A nanobody series against a Bacteroidota antibiotic biosynthesis monooxygenase

The surface covered by the nanobody was a largely helical patch on an antibiotic biosynthesis monooxygenase from Bacteroidota. Basic and polar side chains lined the helical part, and hydrophobic residues from the neighbouring strands lay alongside it. All structures and outcomes described here came from computation, and none was measured by experiment.

Target sequence: MMVRISEIDILPEFLNEYNAILKEEAAASVQKEPGVIAIFPMSMKEQPNQIRIVEIYADSAAYRSHLKTPHFRHYKTSTQKMVRSLKLVDMNALDREAMLHIFRKLK

Starting nanobody (VHH) sequence: QLQLVESGGGLVQAGGSLRLSCTASGSFSWAGWFRQGPGKEREFVAVIDDDGSETYYVDSVKGRFTISRDNAKNTLYLQMNSLKSEDTAVYYCAADTVDSPRFQEYWGKGTRVTVSS

Structure prediction before any mutation:
Amino acid sequence: MMVRISEIDILPEFLNEYNAILKEEAAASVQKEPGVIAIFPMSMKEQPNQIRIVEIYADSAAYRSHLKTPHFRHYKTSTQKMVRSLKLVDMNALDREAMLHIFRKLK
Amino acid sequence: QLQLVESGGGLVQAGGSLRLSCTASGSFSWAGWFRQGPGKEREFVAVIDDDGSETYYVDSVKGRFTISRDNAKNTLYLQMNSLKSEDTAVYYCAADTVDSPRFQEYWGKGTRVTVSS
Repeated sequence: MMVRISEIDILPEFLNEYNAILKEEAAASVQKEPGVIAIFPMSMKEQPNQIRIVEIYADSAAYRSHLKTPHFRHYKTSTQKMVRSLKLVDMNALDREAMLHIFRKLK
Repeated sequence: QLQLVESGGGLVQAGGSLRLSCTASGSFSWAGWFRQGPGKEREFVAVIDDDGSETYYVDSVKGRFTISRDNAKNTLYLQMNSLKSEDTAVYYCAADTVDSPRFQEYWGKGTRVTVSS
């Protein structure tokens, strides 16, 4: 299981457009790719241009396959003008059993 | 390890044209041009996807600048027409390796474009 947090700073004038594109990409990824367990976008309450995405992939192969999809490539190209900075923070799942139970509750 | 080298900058009169090139040390996925004018933040200029089917431009250059790529030569181009004094900047190319999750991972050192009246 591969776990990552994406930290993204969005230029304020593009925030609404970016959020719409991200929602579309996240939905397509979870719906079409069994190996995409979670793409869960969030923003900081007081700084809504500060985006945080929790990403969970079944394994490295699922992750590499995700990068090749038309919906990911469209997201990446179309949002280039909107992103001021991006930081990818690889994470260890400290309690994998708890994570699986938590996501099941969201239905 | 992707290395990017820009060329084609210089001094040009307003209304003139320049073609910038960016040669990469290997294959790249998306690629783009950014610029930084005197005393300004670096700004987006143009981007092209891996096969050239999608392009996006900042509004101020639409209709004047054309981004293109030649994947056989690992080269990105920016054709700049109808240049204005406000186009004076250092122009940077940026790219990622094929199938990279990152944005703007690799950068060239820049090439200076000066537009005189």

Residues are numbered sequentially along each chain, without an antibody numbering scheme. In the starting model, the binder's D50, E54 and D96 met the target's R73, H74 and K76, respectively. Binder residues F44, V47, D49 and Y56 lay along the target's helix from T77 to K81, while P101, R102 and F103, in the CDR3 loop, reached towards the target's leucines. Each design was made from the current lead, the best variant up to that point, and ranked against it.

The first design combined R102S and F103W, and in their presence predicted binding appeared diminished. The binder's R102 had made a backbone hydrogen bond to target K76 and rested on L88, while F103 had lain against target K76, Q80, V83 and L86. The variant could not be placed reliably on the target, so there were no new contacts to interpret, and neither replacement could be blamed individually. The starting sequence remained the current lead.

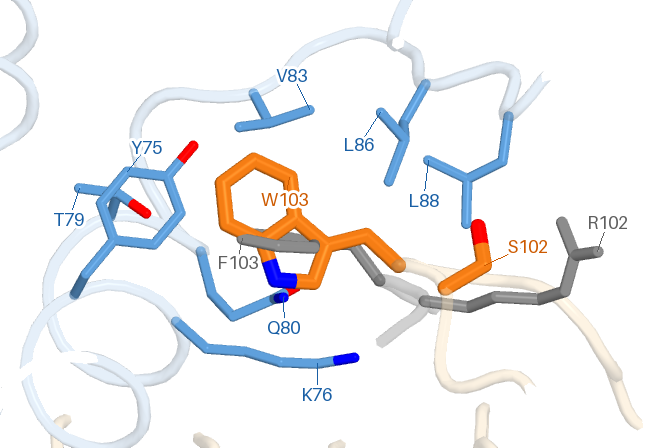
The binder's F103W and R102S near target K76, Q80, L86 and L88, with old side chains in gray, new ones in orange and target residues in blue. These views use one predicted model apiece and draw its polar contacts as dashes; some don't hold up in repeat predictions, and the text doesn't count them.

Next came W30N, a predicted improvement on the current lead. The tryptophan had leaned on target K76, whereas the asparagine formed a hydrogen bond to target T77. A small amide is a natural partner for a threonine hydroxyl, and it probably suited this polar spot better than a bulky ring. The gain came even though binder S100 lost its backbone hydrogen bond to K76 and P101 drew away from target L67 and L88. W30N was carried forward.

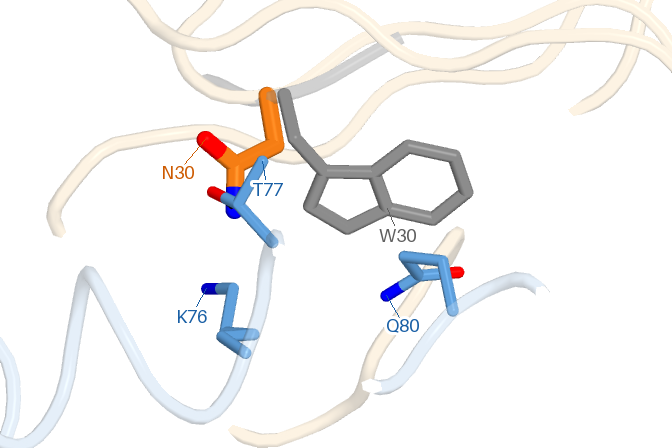
W30N on the binder, beside target K76, T77 and Q80.

N30Y together with D49N was computed to impair binding. The tyrosine lay across target R73, K76 and T77 but gave up the hydrogen bond to T77. Binder D49 had rested on T77, and its asparagine replacement only grazed T77 and R73. Gains elsewhere, including a hydrogen bond from binder Q104 to the backbone of target Q80, did not compensate. The result was consistent with a preference for a small polar residue at position 30, although this design did not separate the two replacements. It was set aside.

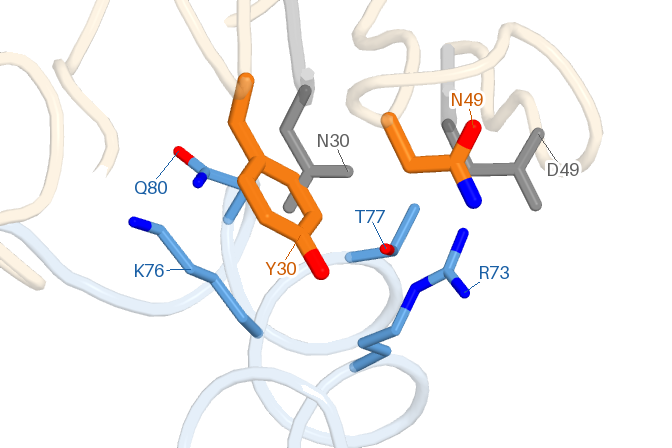
The binder's N30Y and D49N, with target R73, K76, T77 and Q80.

The R102L variant was built from the current lead and was predicted to bind about as strongly. Leucine lay against target L88 just as arginine had, and binder P101 regained its own contact with L88. This suggested that the arginine was serving mainly through its aliphatic stem, with its charge mattering little in this background. R102 stayed.

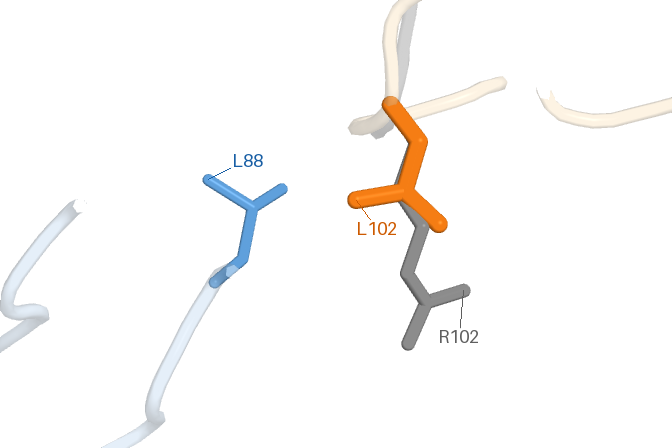
R102L on the binder, next to target L88.

With V47Y, modelled binding appeared greatly diminished. The binder's valine had sat against target T77 and Q80, and the tyrosine variant had no dependable placement. A large ring may be hard to accommodate where the body of the nanobody lies so close to the helix, but that remained an inference. The valine was kept.

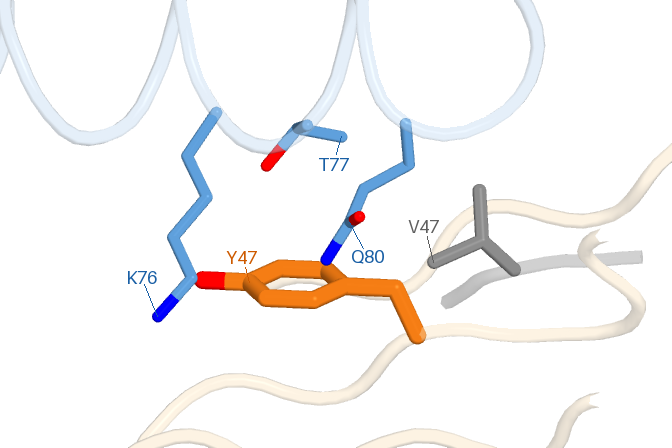
V47Y on the binder, facing target K76, T77 and Q80.

The design carrying D50N and D99K was a large predicted regression from the current lead. Binder D50 had formed a salt bridge with target R73, while D99 had only brushed target L67 and K68. No trustworthy complex emerged for the variant. Removing two negative charges and adding a positive one would plausibly be unfavourable against this basic surface, though the share of each replacement was unknown. Neither was retained.

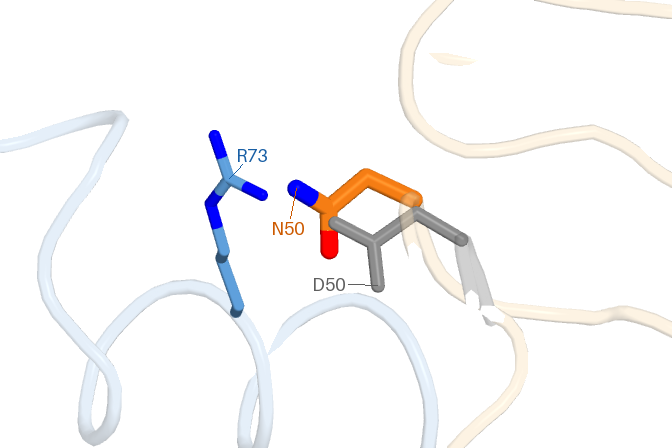
D50N on the binder, opposite target R73.

A31G with F103W gave a large improvement in predicted binding. Binder position 31 made no persistent contact with the target as either alanine or glycine. At position 103, phenylalanine had touched target Y75, K76 and L86. Tryptophan kept those contacts, extended to Q80 and V83, and made hydrogen bonds to T79 and the backbone of K76. An indole offers both a broader face and an NH donor, which suits a site where hydrophobic side chains meet polar groups.

Around it, binder N30 settled against T77, S100 recovered its backbone hydrogen bond to K76, and P101 returned to L67, although Q104 lost a hydrogen bond to Q80. The contacts pointed to the tryptophan, but F103W had also been in the unsuccessful first design, and glycine might have helped indirectly by making room. The credit therefore belonged to the pair, and both entered the current lead.

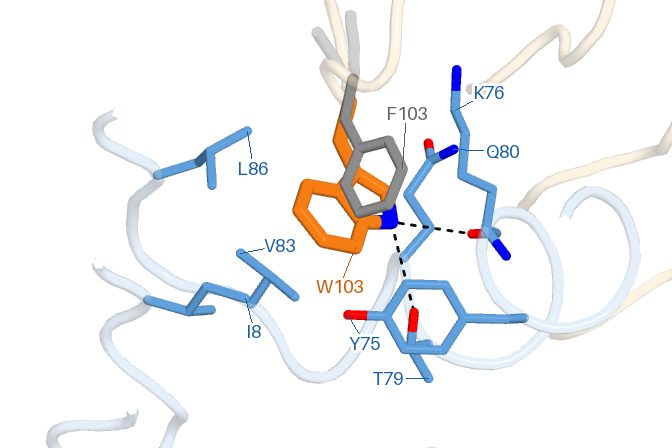
The binder's F103W among target I8, Y75, K76, T79, Q80, V83 and L86.

The S100Y variant, made from this new lead, was predicted to be much the weaker binder. The backbone hydrogen bond from serine to target K76 disappeared, and the tyrosine made only glancing contact with target Y63. Binder N30 and P101 also lost their packing against T77 and L67, respectively. Even a backbone interaction can depend on the side chain, and here the large ring probably kept the loop from seating as before. Serine was retained.

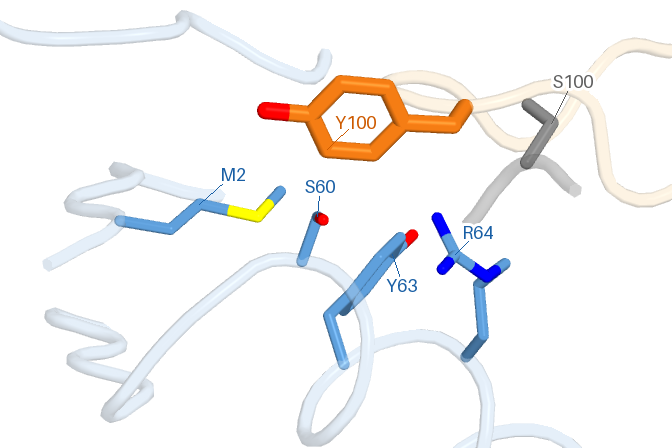
S100Y near target M2, S60, Y63 and R64, with the old binder superimposed on the new pose.

In the presence of P101D and Q104Y, predicted binding fell sharply. The binder's proline had rested on target L67 and L88, and its glutamine on Q80. The variant's position on the target was too uncertain to read. Aspartate would bring a charge up to two leucines while removing proline's restraint on the loop, but the tyrosine could also have contributed. Both were dropped.

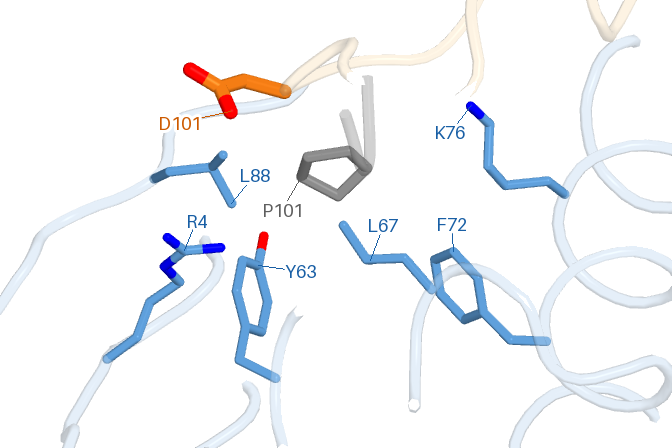
P101D near target R4, Y63, L67, F72, K76 and L88, with the variant superimposed on the earlier design's pose.

V47Y paired with V98M was computed to be a severe regression from the current lead. Binder V47 had been in contact with target T77 and Q80, whereas V98 had scarcely reached L67 and K68. Again the complex could not be modelled with confidence. Since V47Y alone had behaved the same way, it was the likelier cause, and little could be learned about the methionine. The current lead stood.

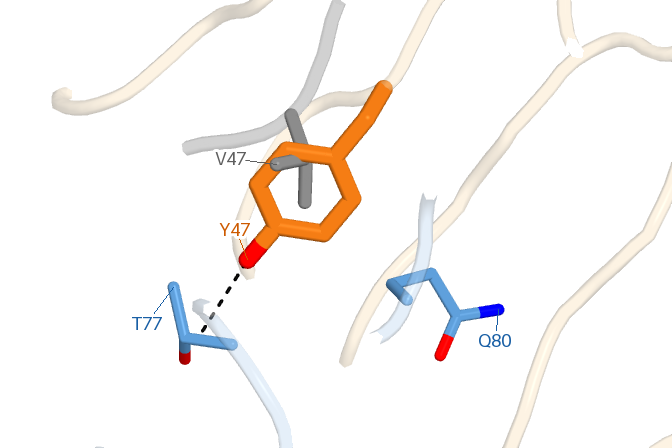
The binder's V47Y, with target T77 and Q80.

D49R with D96W produced a large predicted impairment. Binder D49 had lain against target T77, but arginine merely skimmed P70, R73, H74 and T77. At position 96, the salt bridge to target K76 gave way to tryptophan packing against Q80. The nanobody shifted, gaining a salt bridge from its R102 to target D90 but losing, among other contacts, the S100 backbone bond to K76. Added bulk and the loss of acidic groups facing a basic helix were both plausible causes, and neither replacement was kept.

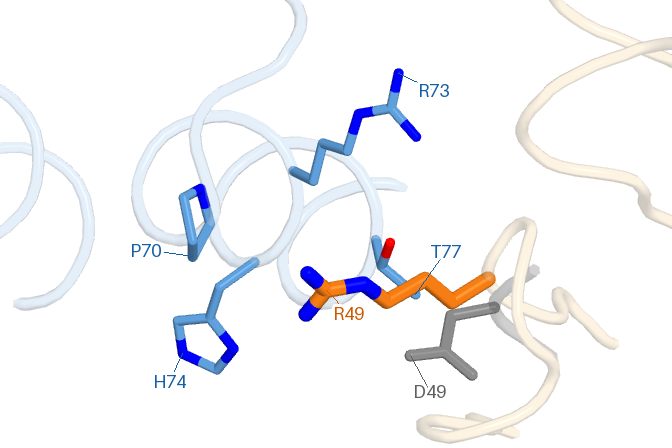
D49R on the binder, alongside target P70, R73, H74 and T77.

The variant with S29I and D99E was expected to bind far more weakly than the current lead. Isoleucine packed against target R73, which serine had hardly reached, and glutamate lost the marginal contact that D99 had made with target L67. Meanwhile, binder N30 and D49 both lost their packing against T77. Loosening around that threonine may have mattered, but these modest changes did not fully explain so large a drop. The design was discarded.

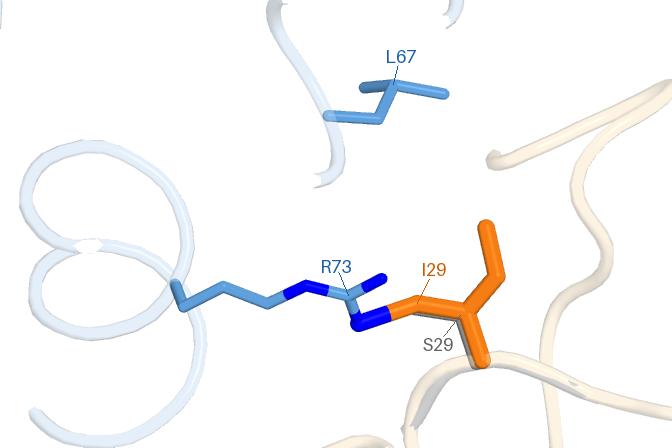
S29I near target L67 and R73, with the old binder superimposed on the new pose.

With R102S and Q104Y, modelled binding appeared strongly diminished. In the current lead, R102 made a backbone hydrogen bond to target K76 and lay across L86 and L88, while Q104 touched Q80. No reliable arrangement was found for the variant. Serine lacks the aliphatic reach that arginine and leucine share, which could explain part of the loss. Both replacements had appeared in earlier losing pairs, but neither had been tested alone, and neither was adopted.

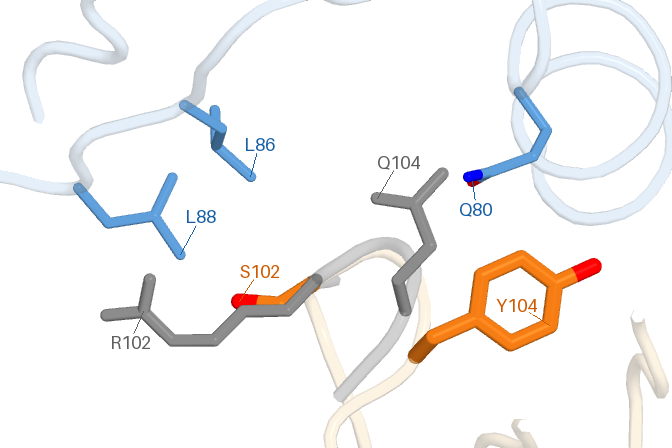
The binder's R102S and Q104Y, with target Q80, L86 and L88.

V47N combined with W103K was a predicted regression. Asparagine kept the valine's contact with target Q80 and formed hydrogen bonds to Q80 and the backbone of T77. Lysine abandoned the tryptophan's whole site for a salt bridge with target D90. The nanobody moved, and its E105 picked up K76 and Q80, while N30, S100 and P101 lost contacts. The new polar interactions apparently could not make up for the lost aromatic packing, although the two replacements were not separated. V47 and W103 remained.

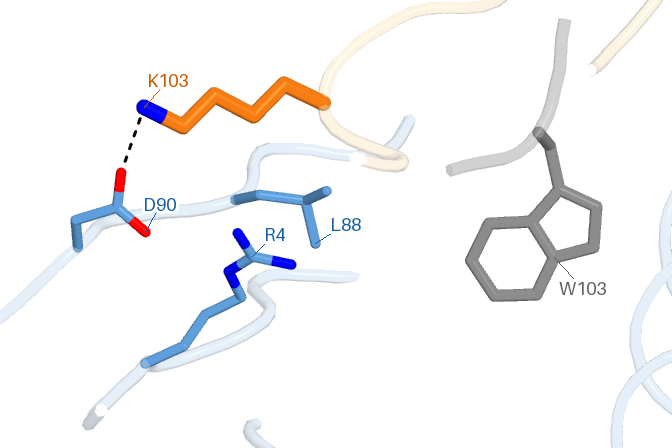
W103K near target R4, L88 and D90, with the old binder superimposed on the new pose.

S29D together with D49N was computed to improve binding. Where serine had only brushed target R73, aspartate formed a salt bridge, giving that arginine an acidic partner in addition to binder D50. Asparagine at position 49 preserved the packing against T77. Binder D96 gained packing against K76 and a hydrogen bond to Q80, and T97 gained a backbone hydrogen bond to K76, while V47 lost its packing with T77 and Q104 its packing with Q80. The salt bridge was the most obvious explanation, though its effect was not isolated. Both replacements were carried forward.

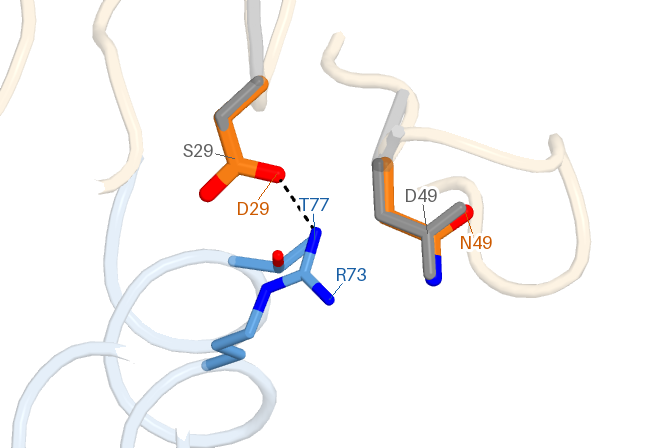
The binder's D49N and S29D, beside target R73 and T77.

The T97K variant was built from that lead and was predicted to be the weaker binder. Threonine's backbone hydrogen bond to target K76 was lost, and lysine found no lasting partner. Further along the loop, P101 lost contact with target L88 and R102 with L86. A long, positive side chain introduced near K76 may have disturbed the seating of CDR3. Threonine was kept.

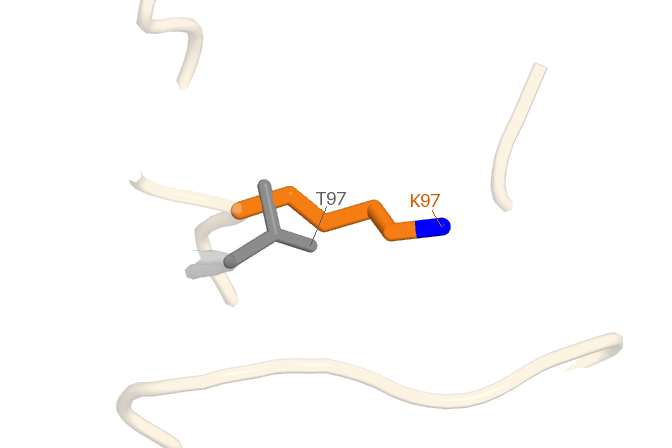
T97K on the binder, with no target residue near enough to be drawn.

In the presence of Y56T and S100F, predicted binding was greatly reduced. Binder Y56 had covered target T77 and S78, and S100 had made its backbone bond to K76. The variant yielded no convincing placement. Threonine would offer less surface to the helix, and phenylalanine repeated the bulk that had fared badly in S100Y, so either could have contributed. The current lead was unchanged.

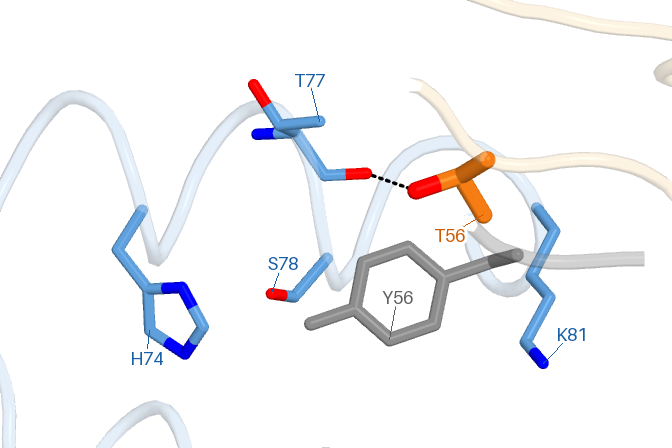
Y56T on the binder, facing target H74, T77, S78 and K81.

The best design overall carried S29D, W30N, A31G, D49N and F103W. It ranked far above the start in predicted binding, and its interface was modelled with confidence.

Final sequence: QLQLVESGGGLVQAGGSLRLSCTASGSFDNGGWFRQGPGKEREFVAVINDDGSETYYVDSVKGRFTISRDNAKNTLYLQMNSLKSEDTAVYYCAADTVDSPRWQEYWGKGTRVTVSS

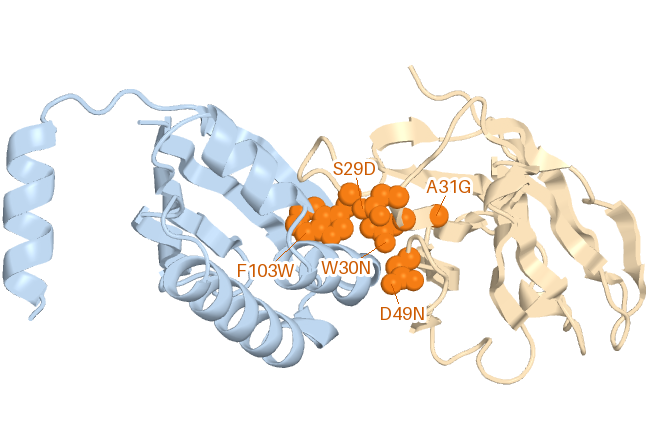
The whole final complex, with the target in pale blue, the binder in pale orange and side chains that differ from the start as orange spheres.

Taken together, the predictions favoured a binder that met the target's basic helix with acidic side chains: D29 and D50 at R73, E54 at H74, and D96 at K76. Around target T77 and Q80, they favoured a small hydrogen-bonding residue at binder position 30 and a compact one at 47, with N49 and Y56 lying alongside. In CDR3, the best designs had tryptophan at 103, accompanied by glycine at 31 in the first loop, to span the helix and target V83 and L86. Binder P101 and an aliphatic stretch at 102 covered the nearby leucines, while T97 and S100 held K76 through the backbone.

The predictions argued most directly against tyrosine at binder positions 47 and 100, a large ring at 30 and lysine at 97. Less certainly, because the replacements came in pairs, they also argued against removing the acids at 50 and 96, or putting a charge at 101 or 103, where the best designs presented nonpolar surface to the target.